# A nanobody at the surface of YaaA

The target is the S4 domain-containing protein YaaA from Bacillota.

Target sequence: MIVKIHTQYITLGQFLKLAGLISTGGQARKFIEDNKILVNGAAAQQRGKKIHPGDLVIVNKNEYTVTR

Starting nanobody, numbered sequentially along the chain: QVQLQESGGGLVQSGGSLRLSCAASRNVSDFLTMGWYRQAPGNQRELVASIQSQGMTSYVDSVKGRFTISRDIAENTVYLQMNSLNPEDTAVYYCKGSDFPGDQYEQYWGKGTQVTVSS

Structure prediction before any mutation:
């Protein structure tokens, strides 16, 4: 799956909303607690983690490529 | 253990077509995702197209409408049909597979095949 961003980065919370995995930013911490999330192979646990174009985000077993 | 082998690259004139093949050493539907990446000299490797285990495909904007990713499960092969090629498509094209054995994310890469588009 591809997530296109128009900025230099987005946060993990913004990514989850943009990818349609949560409806509001307030849901991000609960979602991160309840799901396995990797960014470039490393566990991601902070809603403020920066995600850049070219990053690979895994949510459970779904692979997302972030592009500009 | 897992092996991916690309073929079908070559020299083609602008406006031309090529079909790349990626032969896998195991069932291609068992990967979480398979895809094609490309790298021009001096650039980072970038995604071109991907196909998920369920068959859903994704493309970067620069190739939409020109490239088609597909697979033949019986032949354990993933394809990239490239139409309306232009010189900006010149790159080494890599096949990638990914999966989640034992809760560990794993990636497998082919050695790449050169595509050169002349004007």
């Amino acid at each position: 799956m591809i997530v296109k961003i128009h900025t230099q980065y987005i946060t993990l919370g913004q990514f989850l909303k943009l990818a349609g995995l949560i409806s509001t930013g307030g849901q991000a911490r609960k979602f991160i607690e309840d799901n396995k999330i990797l960014v470039n192979g490393a566990a991601a646990q902070q809603r403020g983690k920066k995600i850049h174009p070219g990053d690979l985000v895994i949510v459970n077993k779904n692979e997302y490529t972030v592009t500009r | 253990q897992v092996q991916l082998q690309e073929s079908g690259g070559g020299l083609v004139q602008s406006g031309g077509s090529l079909r790349l093949s990626c032969a896998a050493s195991r069932n291609v539907s068992d990967f979480l995702t398979m895809g094609w990446y490309r790298q021009a000299p001096g650039n980072q490797r970038e995604l071109v197209a991907s196909i998920q285990s369920q068959g859903m495909t994704s493309y970067v904007d620069s190739v939409k409408g020109r490239f088609t990713i597909s697979r033949d499960i019986a032949e354990n092969t993933v394809y990239l049909q490239m139409n309306s090629l232009n010189p900006e498509d010149t790159a080494v094209y890599y096949c990638k597979g990914s999966d989640f054995p034992g809760d560990q994310y794993e990636q497998y890469w082919g050695k790449g095949t050169q595509v050169t588009v002349s004007s």

All structures here are computer models, and every effect on binding is predicted from them rather than measured.

## The CDRs along the target's loops and strands

The first variant is L32G/F100Y/D103W. In the starting nanobody, our initial reference, L32 in CDR1 rests against target K61. In CDR3, F100 lies on target K36 and L38, and D103 makes a backbone hydrogen bond to that same lysine. Predicted affinity decreases. The model cannot place this variant reliably, so its contacts are unknown. Removing a leucine side chain and crowding the CDR3 tip could both contribute.

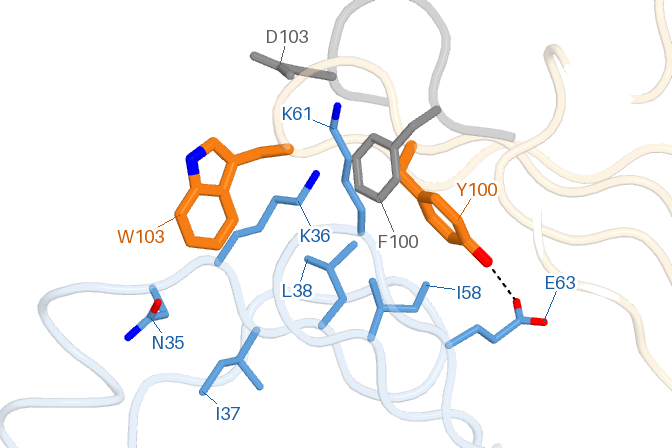
F100Y and D103W near target K36, L38, I58 and K61, with old side chains in gray, new ones in orange and target residues in blue. Here and below, any dashes link polar atoms that lie close in one sampled model; the description keeps to bonds found in a majority of the models.

Next comes Q52M/S58V/S98L. In CDR2, Q52 and S58 lean on target M1 and I2 respectively, while S98 in CDR3 just grazes target E63. This combination is predicted to impair binding severely, and no dependable complex emerges. All three replacements are hydrophobic, and I suspect leucine is a poor neighbor for the target's carboxylate, though the mutations are not separated here.

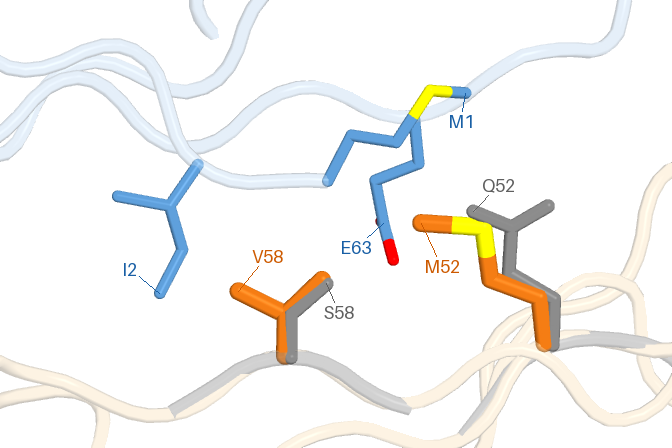
S58V and Q52M with target M1, I2 and E63, the variant superimposed on the earlier design's pose.

L32I/S58G/Y105F changes one residue in each CDR. L32 contacts target K61, S58 contacts target I2, and Y105 covers target L56 and I58 while hydrogen bonding to target E63. Predicted affinity increases, and this becomes the reference. I32 keeps the lysine contact, G58 hardly reaches the target, and F105 adds target L38 to its packing. Both Y105's hydrogen bond and one from binder T33 to target E63 disappear. Fuller coverage of the hydrophobic patch may compensate, but the gain belongs to the three mutations together.

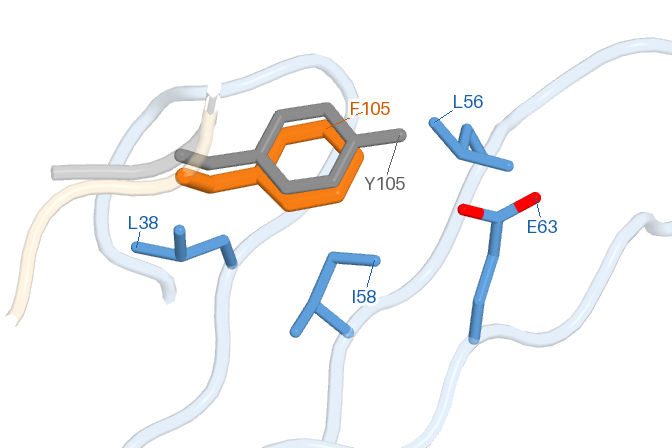
Y105F beside target L38, L56, I58 and E63.

D103E lengthens the acidic CDR3 residue that has a backbone hydrogen bond to target K36. The mutation is predicted to be harmless but brings no gain, so the reference keeps D103. The glutamate forms a salt bridge with target K61 instead, apparently trading one lysine partner for another of similar value.

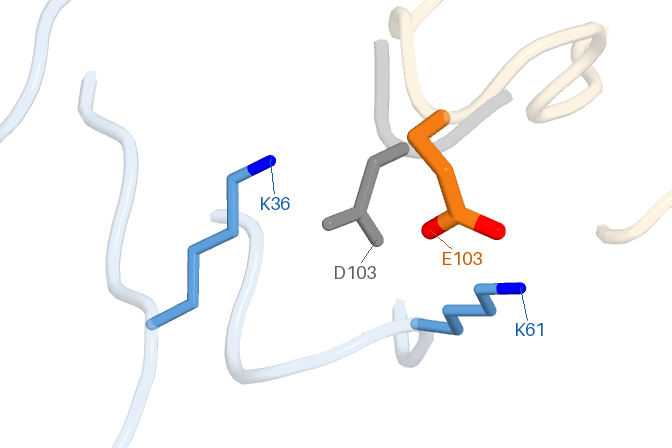
D103E with target K36 and K61.

## Around target E63

In T33S/Q54K/F105Y, the CDR1 threonine being replaced sits against target E63, Q54 in CDR2 has no persistent partner, and F105 spans target L38, L56 and I58. Predicted affinity is essentially unchanged, and the reference stays. S33 and Y105 both hydrogen bond to target E63, and binder M56 picks up target M1. K54 finds no steady contact, and the tyrosine gives up target L38. Extra hydrogen bonds evidently do not guarantee a gain, perhaps because polar groups must shed water to form them.

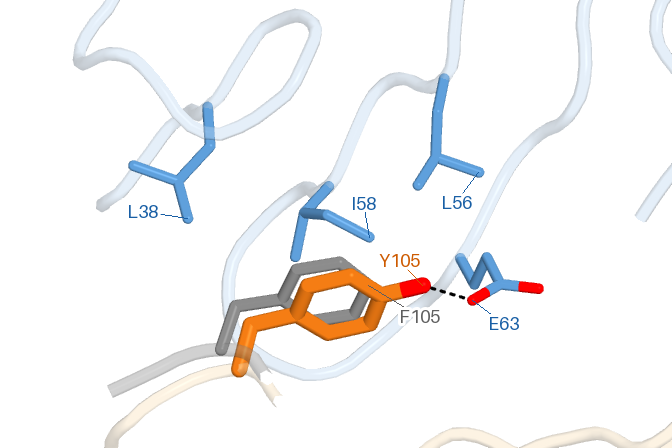
F105Y among target L38, L56, I58 and E63.

K96H replaces the lysine at the base of CDR3 that forms a salt bridge with target E63. Predicted affinity drops sharply, and the binding mode becomes uncertain. Because this is a single mutation, the loss can be assigned to position 96. Histidine is shorter and mostly uncharged at neutral pH, so it probably supplies neither the reach nor the charge that the glutamate needs.

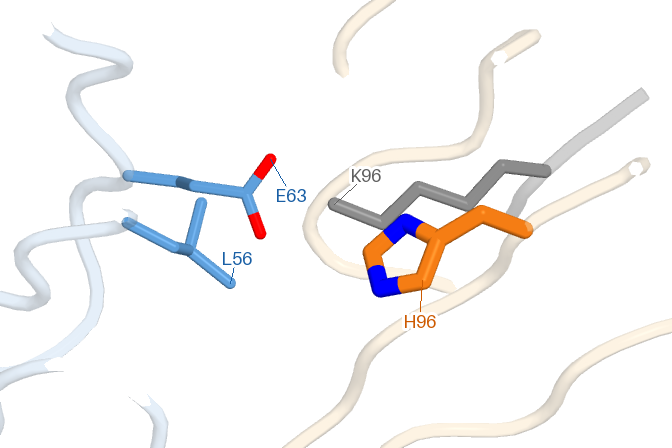
K96H near target L56 and E63.

S29A/T33A/Q52N makes three side chains smaller. S29 in CDR1 has no regular target contact, T33 lies against target E63, and Q52 now only brushes target M1. The set is predicted to be helpful, and we carry it forward as the reference. A33 still meets the glutamate, while A29 and N52 remain as peripheral as their predecessors. Elsewhere, binder M56 gains packing on target M1 and binder F100 on target L38. The smaller residues may let the loops settle more closely, though no one mutation can be credited.

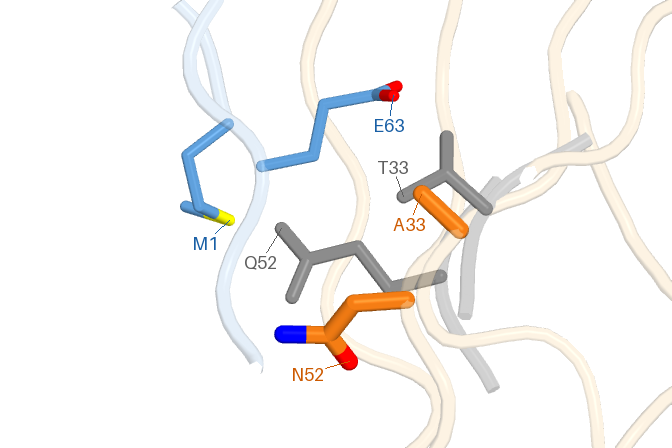
T33A and Q52N with target M1 and E63.

## The hydrophobic patch and its flanks

The next variant, I32Y/F105M/Q107F, alters the isoleucine on target K61, the phenylalanine on target L38, L56 and I58, and a CDR3 glutamine that skims target L56. Predicted affinity is much lower, with no trustworthy arrangement of the two proteins. Flexible methionine may cover the patch less well than a flat ring, and the two new aromatics could be too large for their surroundings.

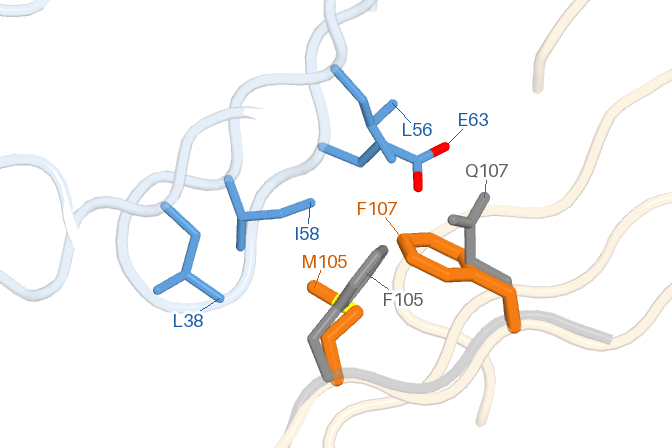
F105M and Q107F over target L38, L56, I58 and E63, with the variant aligned to the earlier design's pose.

I32A/A33Y/D103E redistributes bulk within CDR1 and lengthens the CDR3 acid. I32 touches target K61 and A33 touches target E63, while D103 now holds target K36 through a salt bridge as well as the backbone hydrogen bond. The result is predicted to be very harmful, and the model finds no convincing fit. D103E was neutral in an earlier reference, so suspicion falls mainly on CDR1. Threonine, serine and alanine all fit at position 33, where tyrosine may simply lack room.

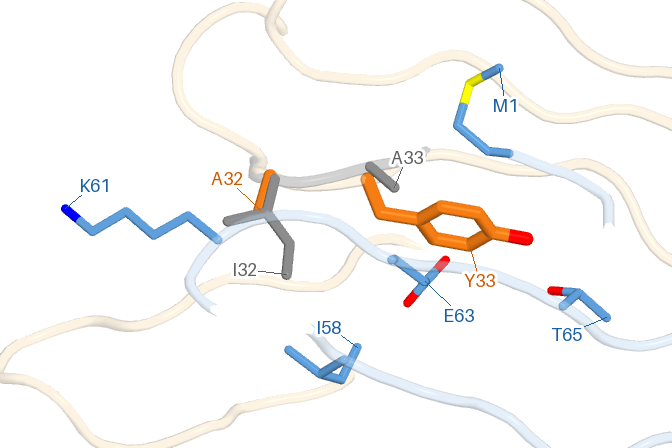
A33Y and I32A near target M1, I58, K61, E63 and T65, overlaid on the earlier design's pose.

G58S/D103S/F105Q puts neutral polar residues at three sites: G58 at the fringe of target I2, D103 on target K36, and F105 on the hydrophobic patch. Predicted affinity decreases steeply, leaving the complex poorly defined. The starting nanobody accommodated serine at 58, so the CDR3 mutations are the likelier cause. They remove a charge pair and offer an amide to a surface of leucine and isoleucine.

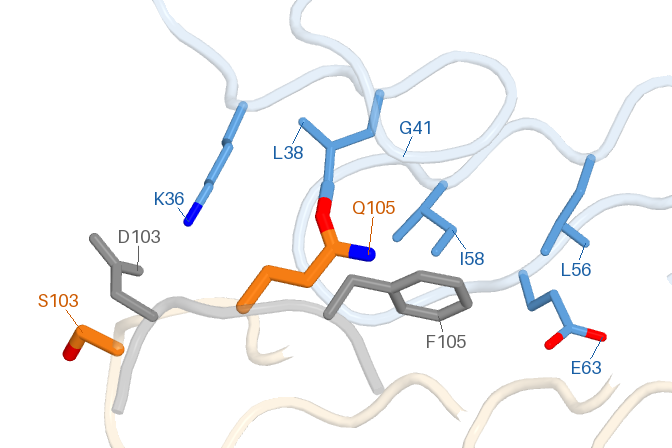
F105Q and D103S with target K36, L38, L56, I58 and E63.

## CDR2 and the target's N-terminal strand

T57N/G58L/Y59G rewrites three consecutive CDR2 residues. T57 has no lasting contact with the target, and G58 and Y59 only graze target I2. Here the mutations are predicted to impair binding greatly, and the nanobody cannot be positioned with confidence. Such light contacts do not explain the loss. Leucine might crowd the target strand, or replacing tyrosine with glycine might loosen the nanobody's own structure.

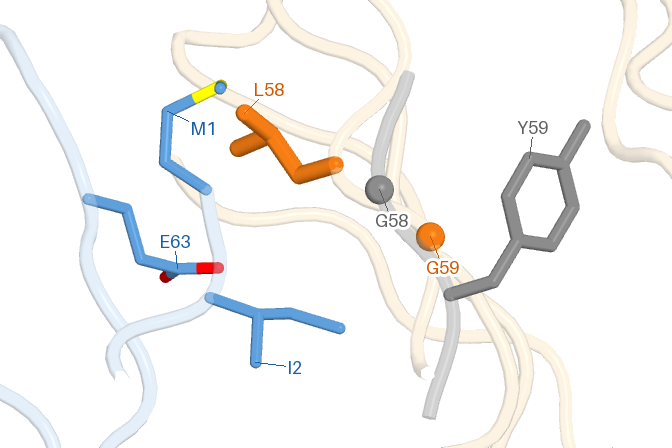
G58L and Y59G beside target M1, I2 and E63, with the variant placed on the earlier design's pose.

S50D/T57N/S98G involves both CDR2 and CDR3. S50 lightly touches target M1 and I2, T57 has no steady partner, and S98 in this reference hydrogen bonds to target E63. Predicted affinity falls a long way, and no reliable binding mode remains. Glycine cannot provide the serine's hydroxyl, and aspartate brings a charge close to two hydrophobic target residues. Either could be costly, and T57N cannot be excluded.

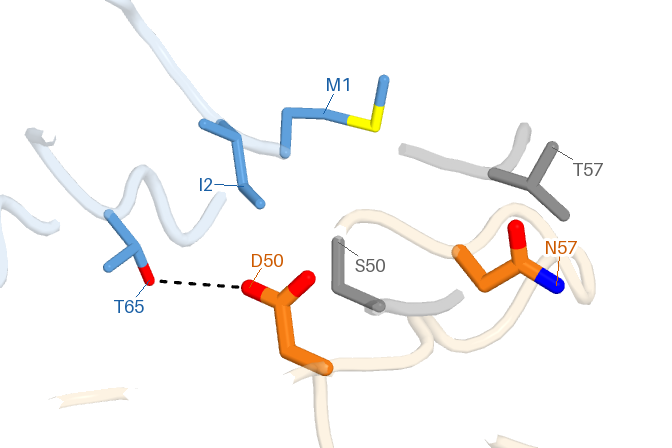
S50D and T57N near target M1, I2 and T65.

## Along CDR3

S98N changes only the serine that hydrogen bonds to target E63. On its own it is predicted to be highly harmful, leaving the docking unresolved. Asparagine can also donate hydrogen bonds, so polarity alone seems insufficient. The site probably needs a donor of serine's size and geometry, which would also fit the predicted losses in the variants carrying leucine or glycine here.

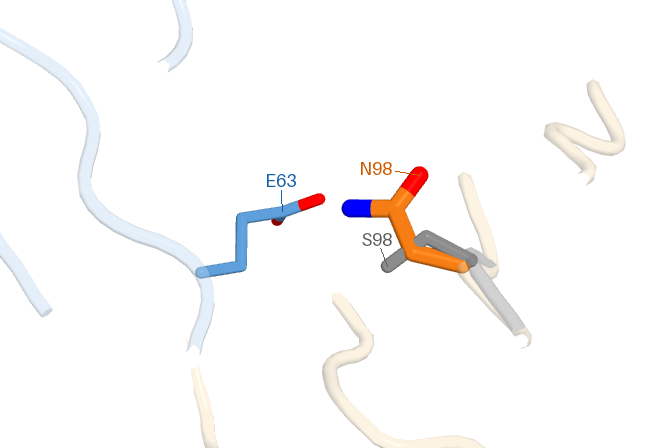
S98N and target E63, with the variant superimposed on the earlier design's pose.

With I32Y/D103Y/F105L, the residues replaced are those on target K61, on target K36, and across target L38, L56 and I58, respectively. Predicted affinity is far lower, and the model offers no credible interface to inspect. Leucine preserves hydrophobicity at 105 but not the ring's broad face, while the tyrosines add bulk and remove an acid. Their separate effects are unknown.

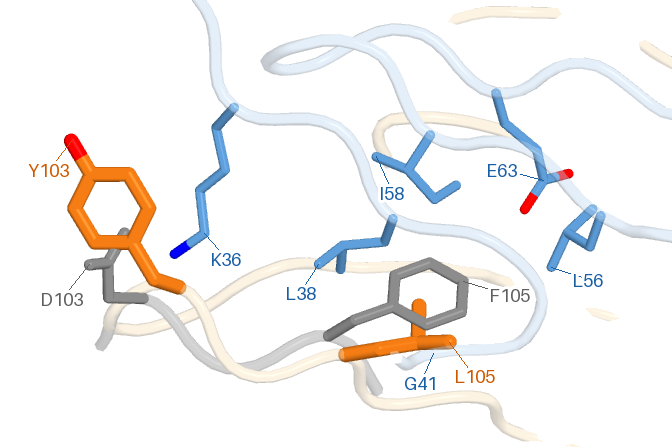
F105L and D103Y with target K36, L38, L56, I58 and E63, overlaid on the earlier design's pose.

S98N/D103F/F105I alters three CDR3 contacts: the hydrogen bond to target E63, the pairing with target K36, and the ring on the hydrophobic patch. A large decrease in affinity is predicted, again without a well-defined complex. S98N alone was enough for such a loss, so this variant says little about the other two mutations.

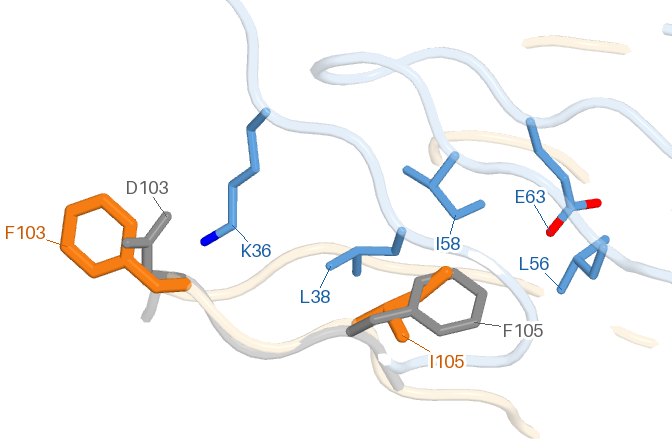
F105I and D103F by target K36, L38, L56, I58 and E63, with the variant aligned to the earlier design's pose.

P101D replaces a CDR3 proline that makes no consistent contact with the target. It is predicted to improve binding and becomes the reference. The aspartate has no steady partner either, but binder F100 now packs on target I58 and binder Q107 on target L56, while binder M56 lets go of target M1. The effect therefore looks indirect: releasing proline's backbone constraint may let CDR3 lie more fully over the patch. A general attraction to the target's lysines could also help.

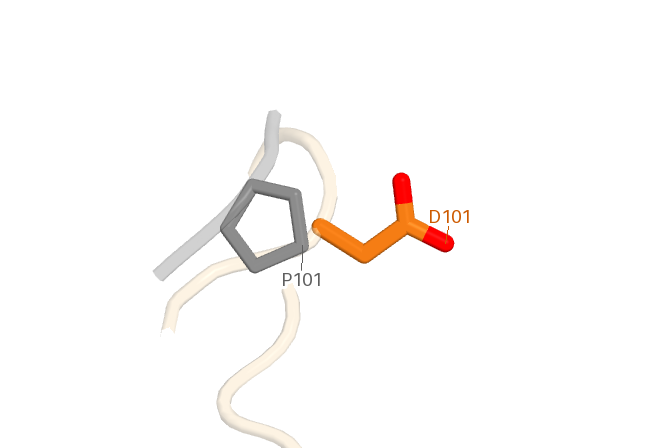
P101D, with no target residue close enough to be drawn.

## The interface as a whole

The best design overall carries S29A/L32I/T33A/Q52N/S58G/P101D/Y105F. Its predicted affinity is much higher than that of the starting nanobody, and its interface is modelled with confidence.

Final sequence: QVQLQESGGGLVQSGGSLRLSCAASRNVADFIAMGWYRQAPGNQRELVASINSQGMTGYVDSVKGRFTISRDIAENTVYLQMNSLNPEDTAVYYCKGSDFDGDQFEQYWGKGTQVTVSS

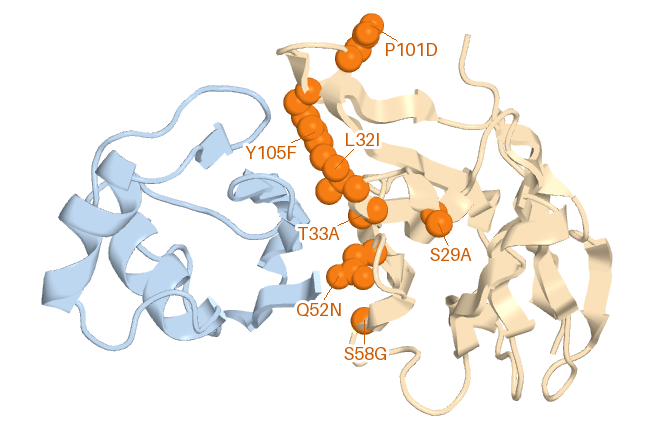
The final complex, with the target in pale blue, the nanobody in pale orange and side chains that differ from the start as orange spheres.

The predictions favor a binder that gives target E63 precisely fitted partners: lysine at 96 for the salt bridge, serine at 98 for the hydrogen bond, and a small residue such as alanine at 33. The evidence is firmest at 96 and 98, where single mutations cause large predicted losses.

They also favor aromatic cover for target L38, L56 and I58, supplied by binder F100 and F105, with Q107 at the edge. Tyrosine also fits at 105, whereas every nonaromatic replacement came in a variant with much lower predicted affinity, always alongside other mutations. Aspartate is preferred over proline at 101, probably for its effect on the loop.

Around this core, binder I32 supplies aliphatic packing, finally against target N62. In the framework, binder L47 lies on target I2 and T65, and binder D61 forms a salt bridge with target K4, although neither was varied. An acid at binder 103 is a reasonable choice near the target's lysines, but its contact is not a steady feature of the final model.

On these predictions, the things to avoid are disturbing K96 or S98 and, more tentatively, putting bulky residues at binder positions 32, 33 or 58, or giving up the ring at 105.